Nanobody design against a Tox-PL-2 domain-containing protein

The target is a Tox-PL-2 domain-containing protein from Cyanophyceae: MADQKSNEEIYKQVTKIVSGFGIFQCAECAEAVKIWLRQNRINYTHLKLTIIGRGNFILSERWDGSKNSITQNGTHYGVEVCGKVFDNLSATGLSRKDWINDFTCPSGRFNIEEIEKLEFI

The starting nanobody, numbered sequentially along its chain, is: EVQLVESGGGLVQPGGSLTLSCAASGFTVSTAHMAWYRQAPGKKRELVAAIFDDGLIIYMDSVKGRFTISRDNAKNSVYLQMNSLRAEDTAVYYCARGAVSPRSPMSWGQGTLVTVSS

Backbone model:
């Protein structure tokens, strides 16, 4: 296994990439992170969080204390890499459990989908 | 006021080349994350290439080796050199400035049409 990057090197670079994306840009953020990961042959899982029920807003505790919606369509994306999920809302990654638990919506329930999983051999 | 004005789109045959330009005003391109996106009819807008404020460059897989993003700080402009164009590259191409903070979202240009056909 030649030339593999450490987890900390990966996290540092992903953090740099996500810093270029702001509110309502989770899809663009995820795509940029995935491009860099593919080009460096690093495994990832692209996660899609979708509200269950009526409404089109998601609140995030880490963003602003769950005050304003971080989406306009009830969907949010993150990229899981080396055990941490990264998105446009913060500089550091979270475990998948902590990432999911950061959010709330009108029903309090989400559908979580792995919309792309990339594994290099 | 941030403004991004794309130009250089047009009709080109497969295998041809085009250079897209993005003239920026209201901010300095060298201190920003800059990107080109494209949107084909019936498709979602997708990232084509980005150049970050520290010089990191990324390309989508299908354009790597064919497209080159660059910036000219003296002209406050960003470019996309597109070589070996294919029909699948047909789209409206947008210049974008990346977010300046988590609460200050991307700015977009109006788009320039690139058509690749025989």
């Amino acid at each position: 296994m030649a030339d593999q990057k450490s987890n900390e090197e990966i996290y540092k670079q992903v953090t740099k990439i996500v810093s270029g994306f702001g509110i309502f840009q989770c899809a663009e953020c995820a795509e940029a992170v995935k491009i860099w990961l593919r080009q460096n042959r690093i495994n990832y899982t692209h996660l899609k969080l979708t509200i269950i029920g009526r409404g089109n807003f998601i609140l995030s505790e880490r963003w602003d204390g769950s005050k304003n919606s971080i989406t306009q369509n009830g969907t949010h994306y993150g990229v899981e890499v080396c055990g941490k999920v990264f998105d446009n809302l913060s500089a550091t990654g979270l475990s998948r459990k902590d990432w999911i638990n950061d959010f709330t919506c009108p029903s309090g329930r989400f559908n979580i989908e792995e919309i792309e999983k990339l594994e290099f051999i | 006021e941030v403004q991004l004005v794309e130009s250089g789109g047009g009709l080109v045959q497969p295998g041809g080349s085009l250079t897209l330009s993005c003239a920026a005003s209201g901010f300095t391109v060298s201190t920003a994350h800059m990107a080109w996106y494209r949107q084909a009819p019936g498709k979602k807008r997708e990232l084509v290439a980005a150049i970050f404020d520290d010089g990191l460059i990324i390309y989508m897989d299908s354009v790597k080796g064919r497209f080159t993003i660059s910036r000219d700080n003296a002209k406050n402009s960003v470019y996309l050199q597109m070589n070996s164009l294919r029909a699948e590259d047909t789209a409206v191409y947008y210049c974008a400035r990346g977010a300046v903070s988590p609460r200050s979202p991307m700015s977009w240009g109006q788009g320039t049409l690139v058509t690749v056909s025989s």

All structures and binding effects described here are computed, not measured.

Step 1 changes binder Phe52 to Thr and Arg103 to Val. The predicted verdict is an impaired binder. In the starting design, Phe52 in CDR2 rests against target Ile17, while Arg103 in CDR3 lies against target Trp63 and hydrogen bonds to its backbone. Both replacements are shorter and may fall short of these partners, but the variant cannot be placed reliably. The starting sequence remains the working design.

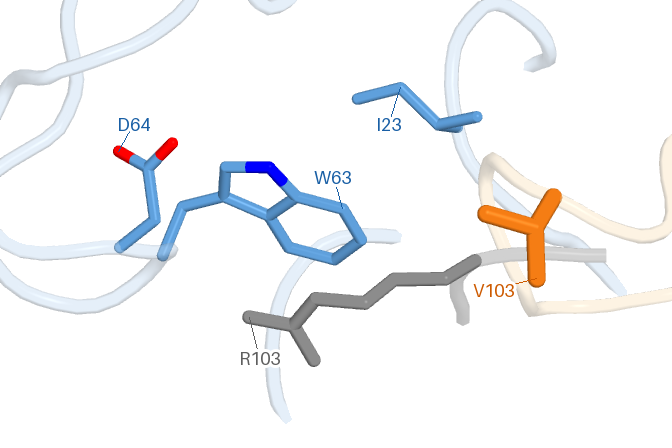
Arg103 to Val, overlaid on the earlier pose, with the old side chain gray, the new one orange and target Ile23, Trp63 and Asp64 blue. Throughout, dashed lines are the polar contacts of just the one model drawn; some don't hold up in repeat predictions, and the text doesn't count them.

Step 2 changes Ala99 to Asp and Pro102 to Asp, both in CDR3. Next to the working design, the variant is predicted to bind worse. Ala99 and Pro102 pair backbone to backbone with target Gly20 and Ile23, and touch Phe21 and Trp63, respectively. No dependable binding geometry emerges with the aspartates, whose charges plausibly sit poorly beside these aromatic residues. Neither edit is kept.

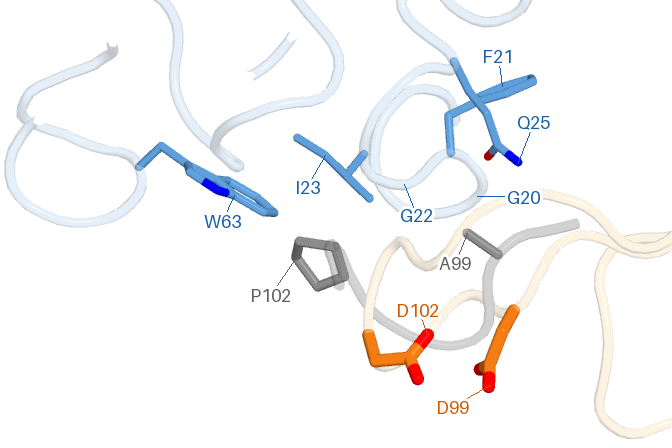
Ala99 to Asp and Pro102 to Asp, overlaid on the earlier pose, near target Gly20, Phe21, Ile23 and Trp63.

Step 3 changes Ile58 to Leu in CDR2. Modelled engagement of the target improves, and this becomes the working design. Ile58 contacts Ala32, Ile35 and Trp36 on a target helix, and Leu58 keeps Ile35 and Trp36. The contacts alone do not explain the gain, though moving the branch point away from the backbone may suit this hydrophobic surface.

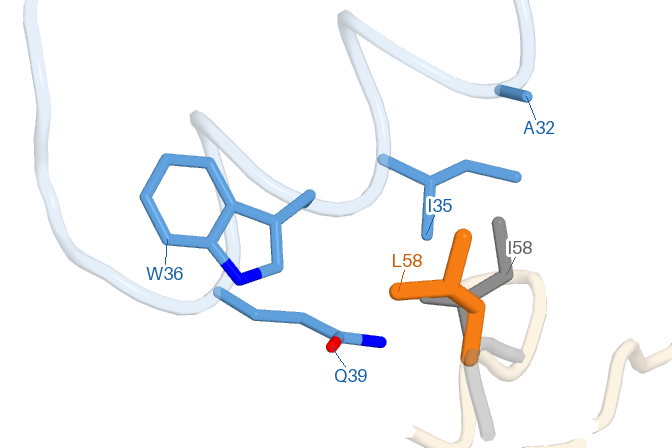
Ile58 to Leu beside target Ala32, Ile35, Trp36 and Gln39.

Step 4 changes His33 to Tyr and Leu58 back to Ile. Together they severely compromise predicted affinity. In the working design, His33 in CDR1 hydrogen bonds to target Ser19 and sits against Gly20. The variant's placement is uncertain, but a larger ring may crowd this close approach, adding to the cost of undoing step 3. Both edits are dropped.

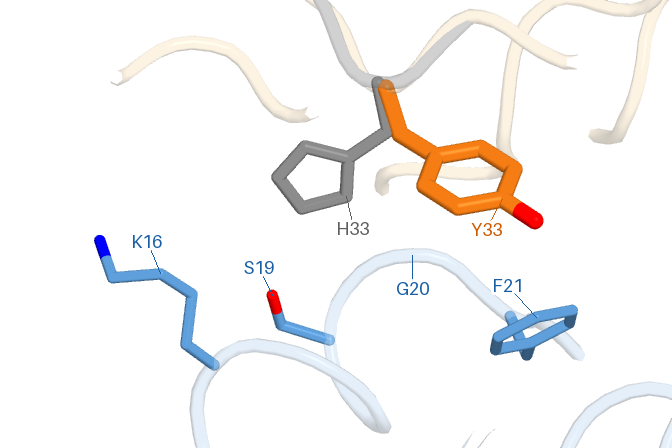
His33 to Tyr, overlaid on the earlier pose, near target Lys16, Ser19, Gly20 and Phe21.

Step 5 changes Leu58 to Ile and Arg103 to Ser. So edited, the binder is expected to bind far less strongly, and the variant is set aside. It has no trustworthy pose. Serine is probably too short to reproduce arginine's hydrogen bond and packing at target Trp63, although the reversion beside target Ile35 and Trp36 may share the blame.

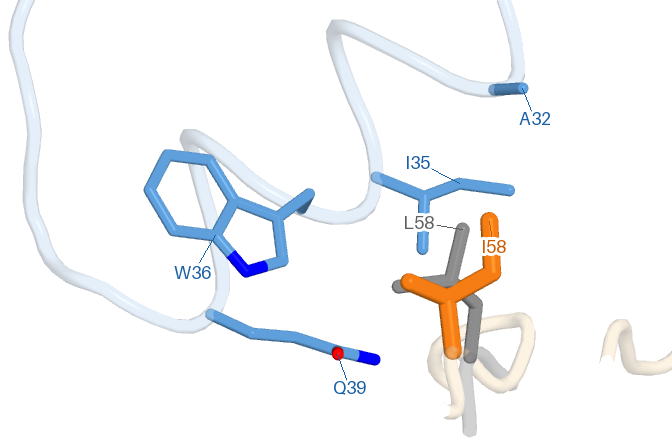
Leu58 to Ile with target Ala32, Ile35, Trp36 and Gln39.

Step 6 changes Asp54 to Asn and Leu58 to Ile, both in CDR2. The variant is computed to associate about as readily as the working design, which stays in place. Asn54 gives up the salt bridge to target Lys16 but still touches it and hydrogen bonds to Gln13. Binder Asp53 takes over the salt bridge, which may cushion the change. Ile58 regains target Ala32, while binder Leu47, Tyr59 and Met106 lose contacts with target Ile35, Gln39 and Phe21, respectively.

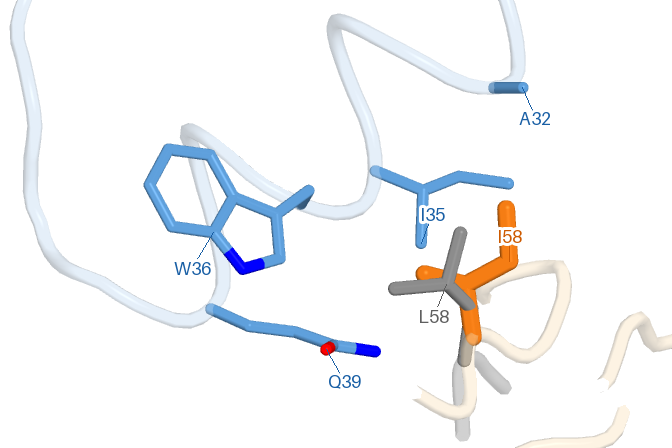
Leu58 to Ile facing target Ala32, Ile35, Trp36 and Gln39.

Step 7 changes Phe52 to Leu and Leu58 to Ile. The prediction is a poorer binder, so neither edit is retained. Leucine offers target Ile17 less surface than phenylalanine, but the modelled complex is too uncertain to show new contacts. Since isoleucine is already the less favored residue at 58, the loss cannot be assigned to position 52.

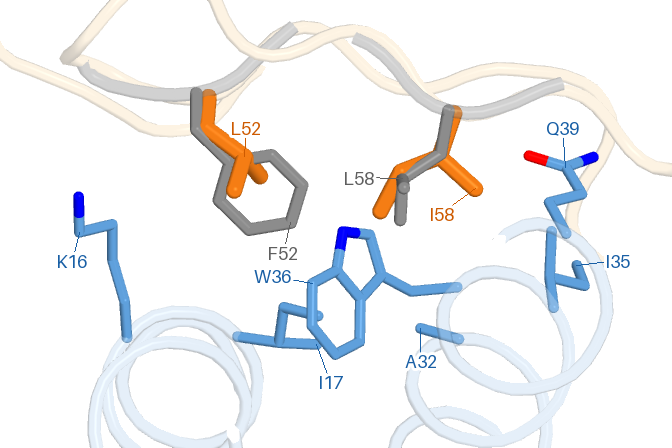
Phe52 to Leu and Leu58 to Ile near target Lys16, Ile17, Ile35 and Trp36.

Step 8 changes His33 to Glu and Gly98 to Thr. Compared with the working design, predicted binding is far worse, and both edits are discarded. His33 contacts target Ser19 and Gly20, and Gly98 in CDR3 just grazes Gly20. The variant finds no convincing pose. A new charge and added bulk so near the target backbone could each be responsible.

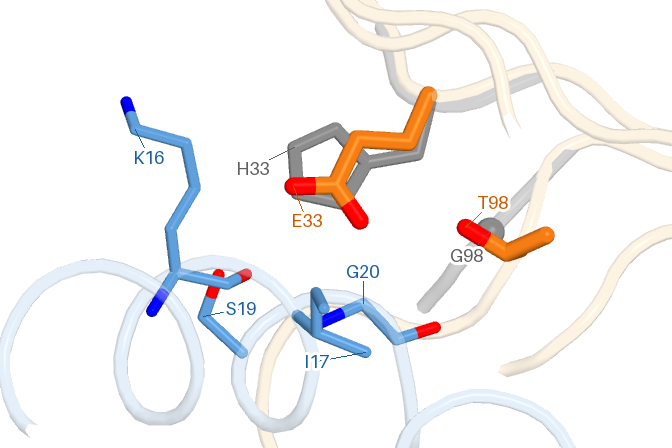
His33 to Glu and Gly98 to Thr, overlaid on the earlier pose, near target Lys16, Ile17, Ser19 and Gly20.

Step 9 changes Leu56 to Phe in CDR2. Computed engagement is comparable to that of the working design, which keeps its leucine. The ring preserves the contact with target Trp36 and also reaches Gln13, while binder Asp61 gains a hydrogen bond to target Gln39. There appears to be room for an aromatic residue here, but the added contacts bring no clear advantage.

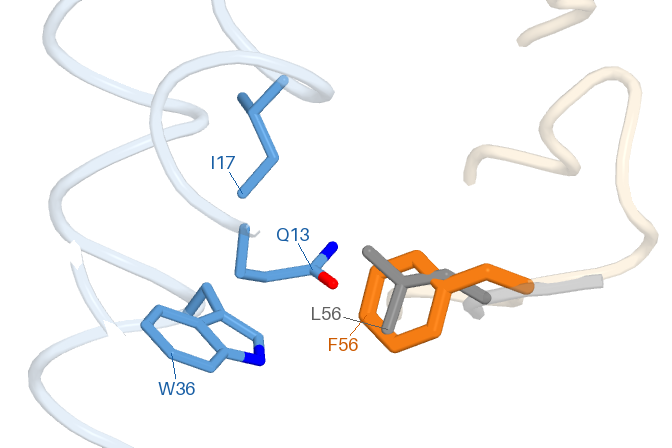
Leu56 to Phe beside target Gln13, Ile17 and Trp36.

Step 10 changes Arg103 to Phe. This edit alone sharply lowers predicted affinity and is rejected. The variant cannot be positioned with confidence. Phenylalanine could in principle lie against target Trp63, but its side chain cannot donate arginine's hydrogen bond to that residue's backbone, which suggests that hydrophobic bulk is not enough.

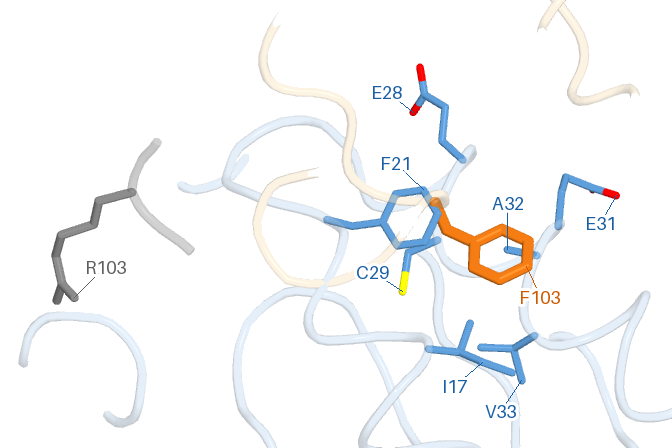
Arg103 to Phe, overlaid on the earlier pose, with target Ile17, Phe21, Glu28 and Ala32 among the residues drawn.

Step 11 changes His33 to Ala and Leu58 to Ile. With these edits the nanobody is expected to bind less strongly, and the working design stands. Alanine lacks the ring that meets target Ser19 and Gly20. That loss may matter, but the pose is unresolved and the reversion at 58 carries its own penalty.

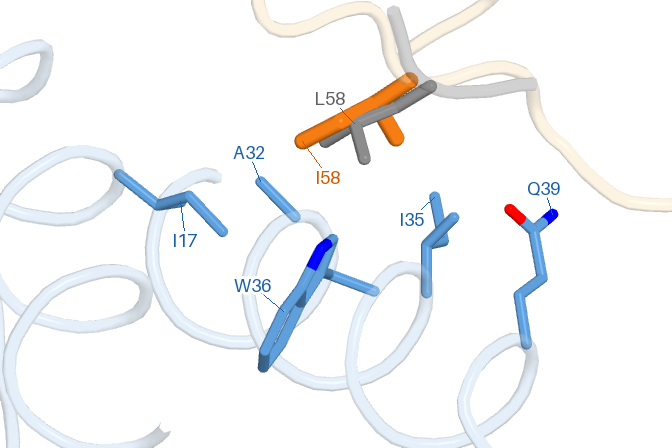
Leu58 to Ile among target Ile17, Ala32, Ile35, Trp36 and Gln39.

Step 12 changes Phe52 to Tyr and Pro105 to Gln. The variant is predicted to associate more readily and becomes the working design. Tyr52 keeps the contact with target Ile17 and extends to Lys16. In CDR3, Pro105 only brushes target Gln25, whereas Gln105 settles against Ile23. Binder Asp53 also gains a salt bridge to target Lys16, and binder Asp61 and Lys64 both reach target Gln39. Either edit, or both, could account for the gain.

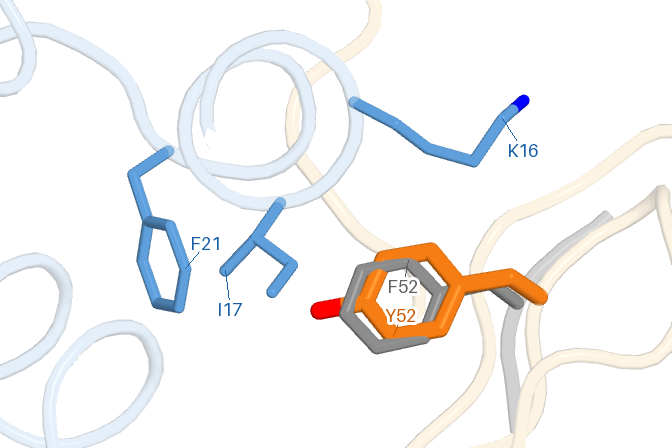
Phe52 to Tyr beside target Lys16, Ile17 and Phe21.

Step 13 changes Arg103 to Ser and Gln105 back to Pro. The computed verdict is a badly impaired binder, and neither edit survives. The side chains that meet target Trp63 and Ile23 are replaced together, and no reliable pose remains. This is consistent with step 5, though again serine is not tested alone.

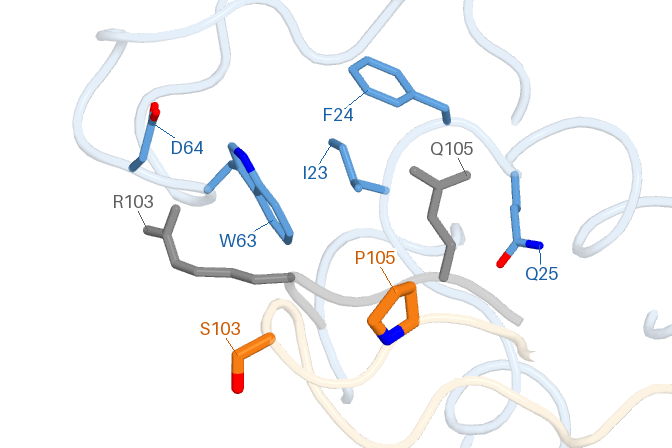
Arg103 to Ser and Gln105 to Pro, overlaid on the earlier pose, near target Ile23, Gln25 and Trp63.

Step 14 changes Tyr52 to Leu and Arg103 to Tyr. Next to the working design, the variant is predicted to bind better, and both edits carry forward. Like arginine, Tyr103 lies against target Trp63 and hydrogen bonds to its backbone, so a positive charge seems unnecessary. Leu52 only skims target Ile17, and the contacts gained by binder Asp53, Asp61 and Lys64 in step 12 disappear. Meanwhile, binder His33 gains a hydrogen bond to the backbone of target Lys16, and the binder's Pro102 backbone gains one to Trp63. The edits' separate contributions are unknown.

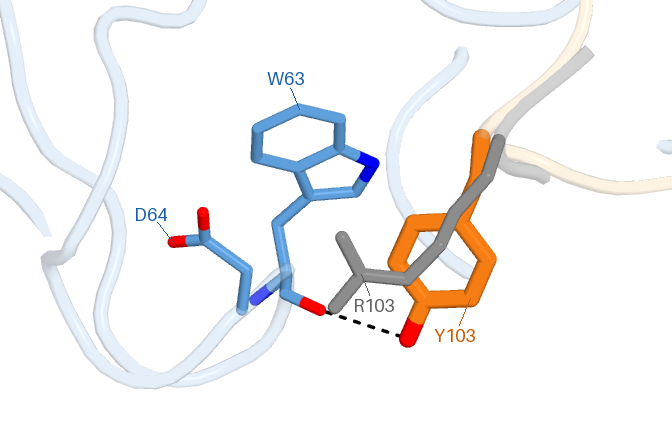
Arg103 to Tyr beside target Trp63 and Asp64.

Step 15 changes Tyr103 to Leu. Modelled engagement is greatly reduced, so tyrosine stays. Leucine still touches target Trp63 but makes no hydrogen bond to its backbone, and binder Gln105 loses its contact with target Ile23. Together with step 10, this suggests that position 103 needs a long side chain bearing a hydrogen bond donor.

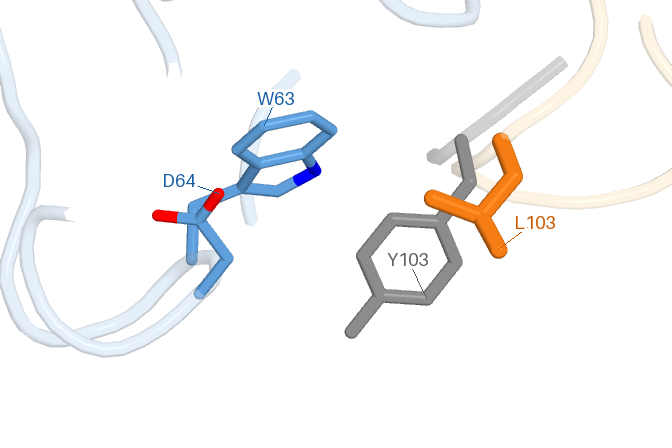
Tyr103 to Leu beside target Trp63 and Asp64.

Step 16 changes Gln105 to Ser. The edit compromises predicted affinity and is not adopted. Glutamine rests against target Ile23, while serine makes only glancing contact with Ile23 and Gln25. Both side chains are polar, so glutamine's advantage probably lies in its length, which offers more surface to the hydrophobic Ile23.

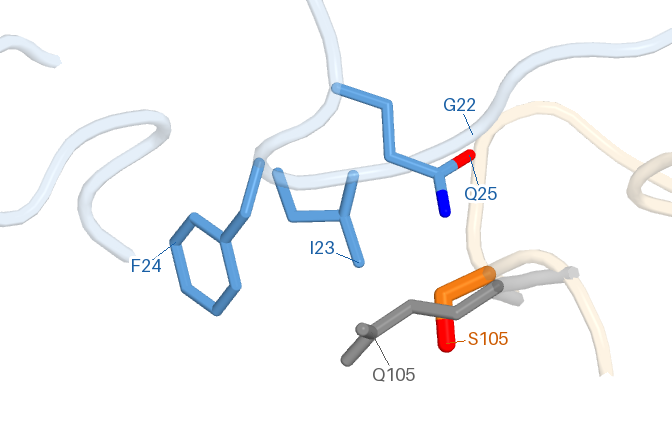
Gln105 to Ser near target Gly22, Ile23, Phe24 and Gln25.

Step 17 changes Tyr59 to Ala in CDR2 and Ala99 to Gly in CDR3. The resulting binder is expected to bind much less strongly and is not kept. Position 59 loses its backbone hydrogen bond to target Gln39. Gly99 still pairs with the backbone of target Gly20 but has no methyl group to meet Phe21. Hydrogen bonds from binder His33 to target Ser19, and from binder Pro102 and Tyr103 to target Trp63, also vanish. Either truncation may loosen the surrounding interface.

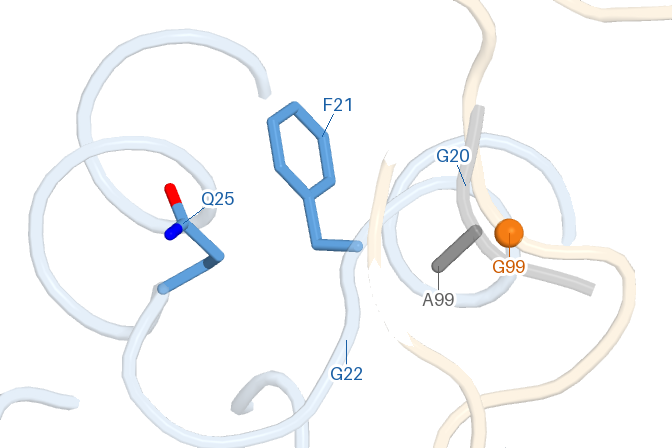
Ala99 to Gly near target Gly20, Phe21, Gly22 and Gln25.

Step 18 changes Asp54 to Asn and Leu56 to Tyr. The variant is computed to associate far less readily, leaving the working design unchanged. Asn54 touches target Lys16 without a salt bridge, which binder Asp53 again supplies. Leu56 by now contacts target Gln13, and Tyr56 keeps that contact while adding packing and a hydrogen bond with Trp36. These contacts do not explain so large a loss, and related edits are tolerated in steps 6 and 9.

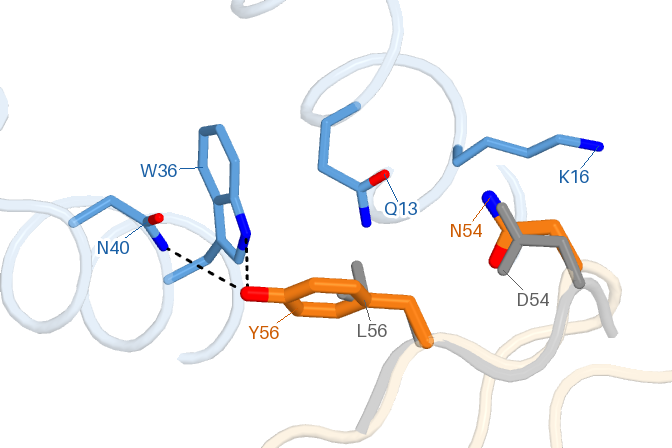
Asp54 to Asn and Leu56 to Tyr near target Gln13, Lys16, Trp36 and Asn40.

The best design overall comes from step 14 and is predicted to bind far better than the start, with a confidently modelled interface. It carries Phe52 to Leu, Ile58 to Leu, Arg103 to Tyr and Pro105 to Gln: EVQLVESGGGLVQPGGSLTLSCAASGFTVSTAHMAWYRQAPGKKRELVAAILDDGLILYMDSVKGRFTISRDNAKNSVYLQMNSLRAEDTAVYYCARGAVSPYSQMSWGQGTLVTVSS

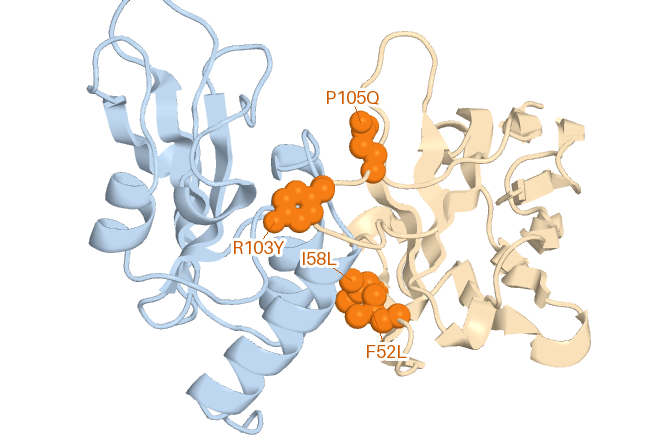
The final complex, with the target pale blue, the binder pale orange and the side chains that differ from the start as orange spheres.

The predictions favor a binder whose CDR3 pairs its backbone with the target loop at Gly20 and Ile23, here through Ala99, Pro102 and Ser104, while binder Ala99 and Met106 cover target Phe21. The clearest preference is at binder position 103, for a side chain such as tyrosine or arginine that both lies against target Trp63 and hydrogen bonds to its backbone. Position 105 benefits from glutamine's reach to target Ile23, and position 58 does better with leucine than isoleucine against target Trp36. The favored design also keeps His33 beside target Ser19 and Gly20, and Asp54 and Asp61 opposite target Lys16 and Arg38, though no single edit tests these. Position 52 can be aromatic or leucine, depending on the accompanying edits.

The predictions disfavor purely hydrophobic residues at binder position 103 and serine at 105. On the weaker evidence of paired edits, they also argue against serine at 103, replacing His33, placing acidic residues at 99 and 102, trimming Tyr59 and Ala99 together, and combining Asn54 with Tyr56.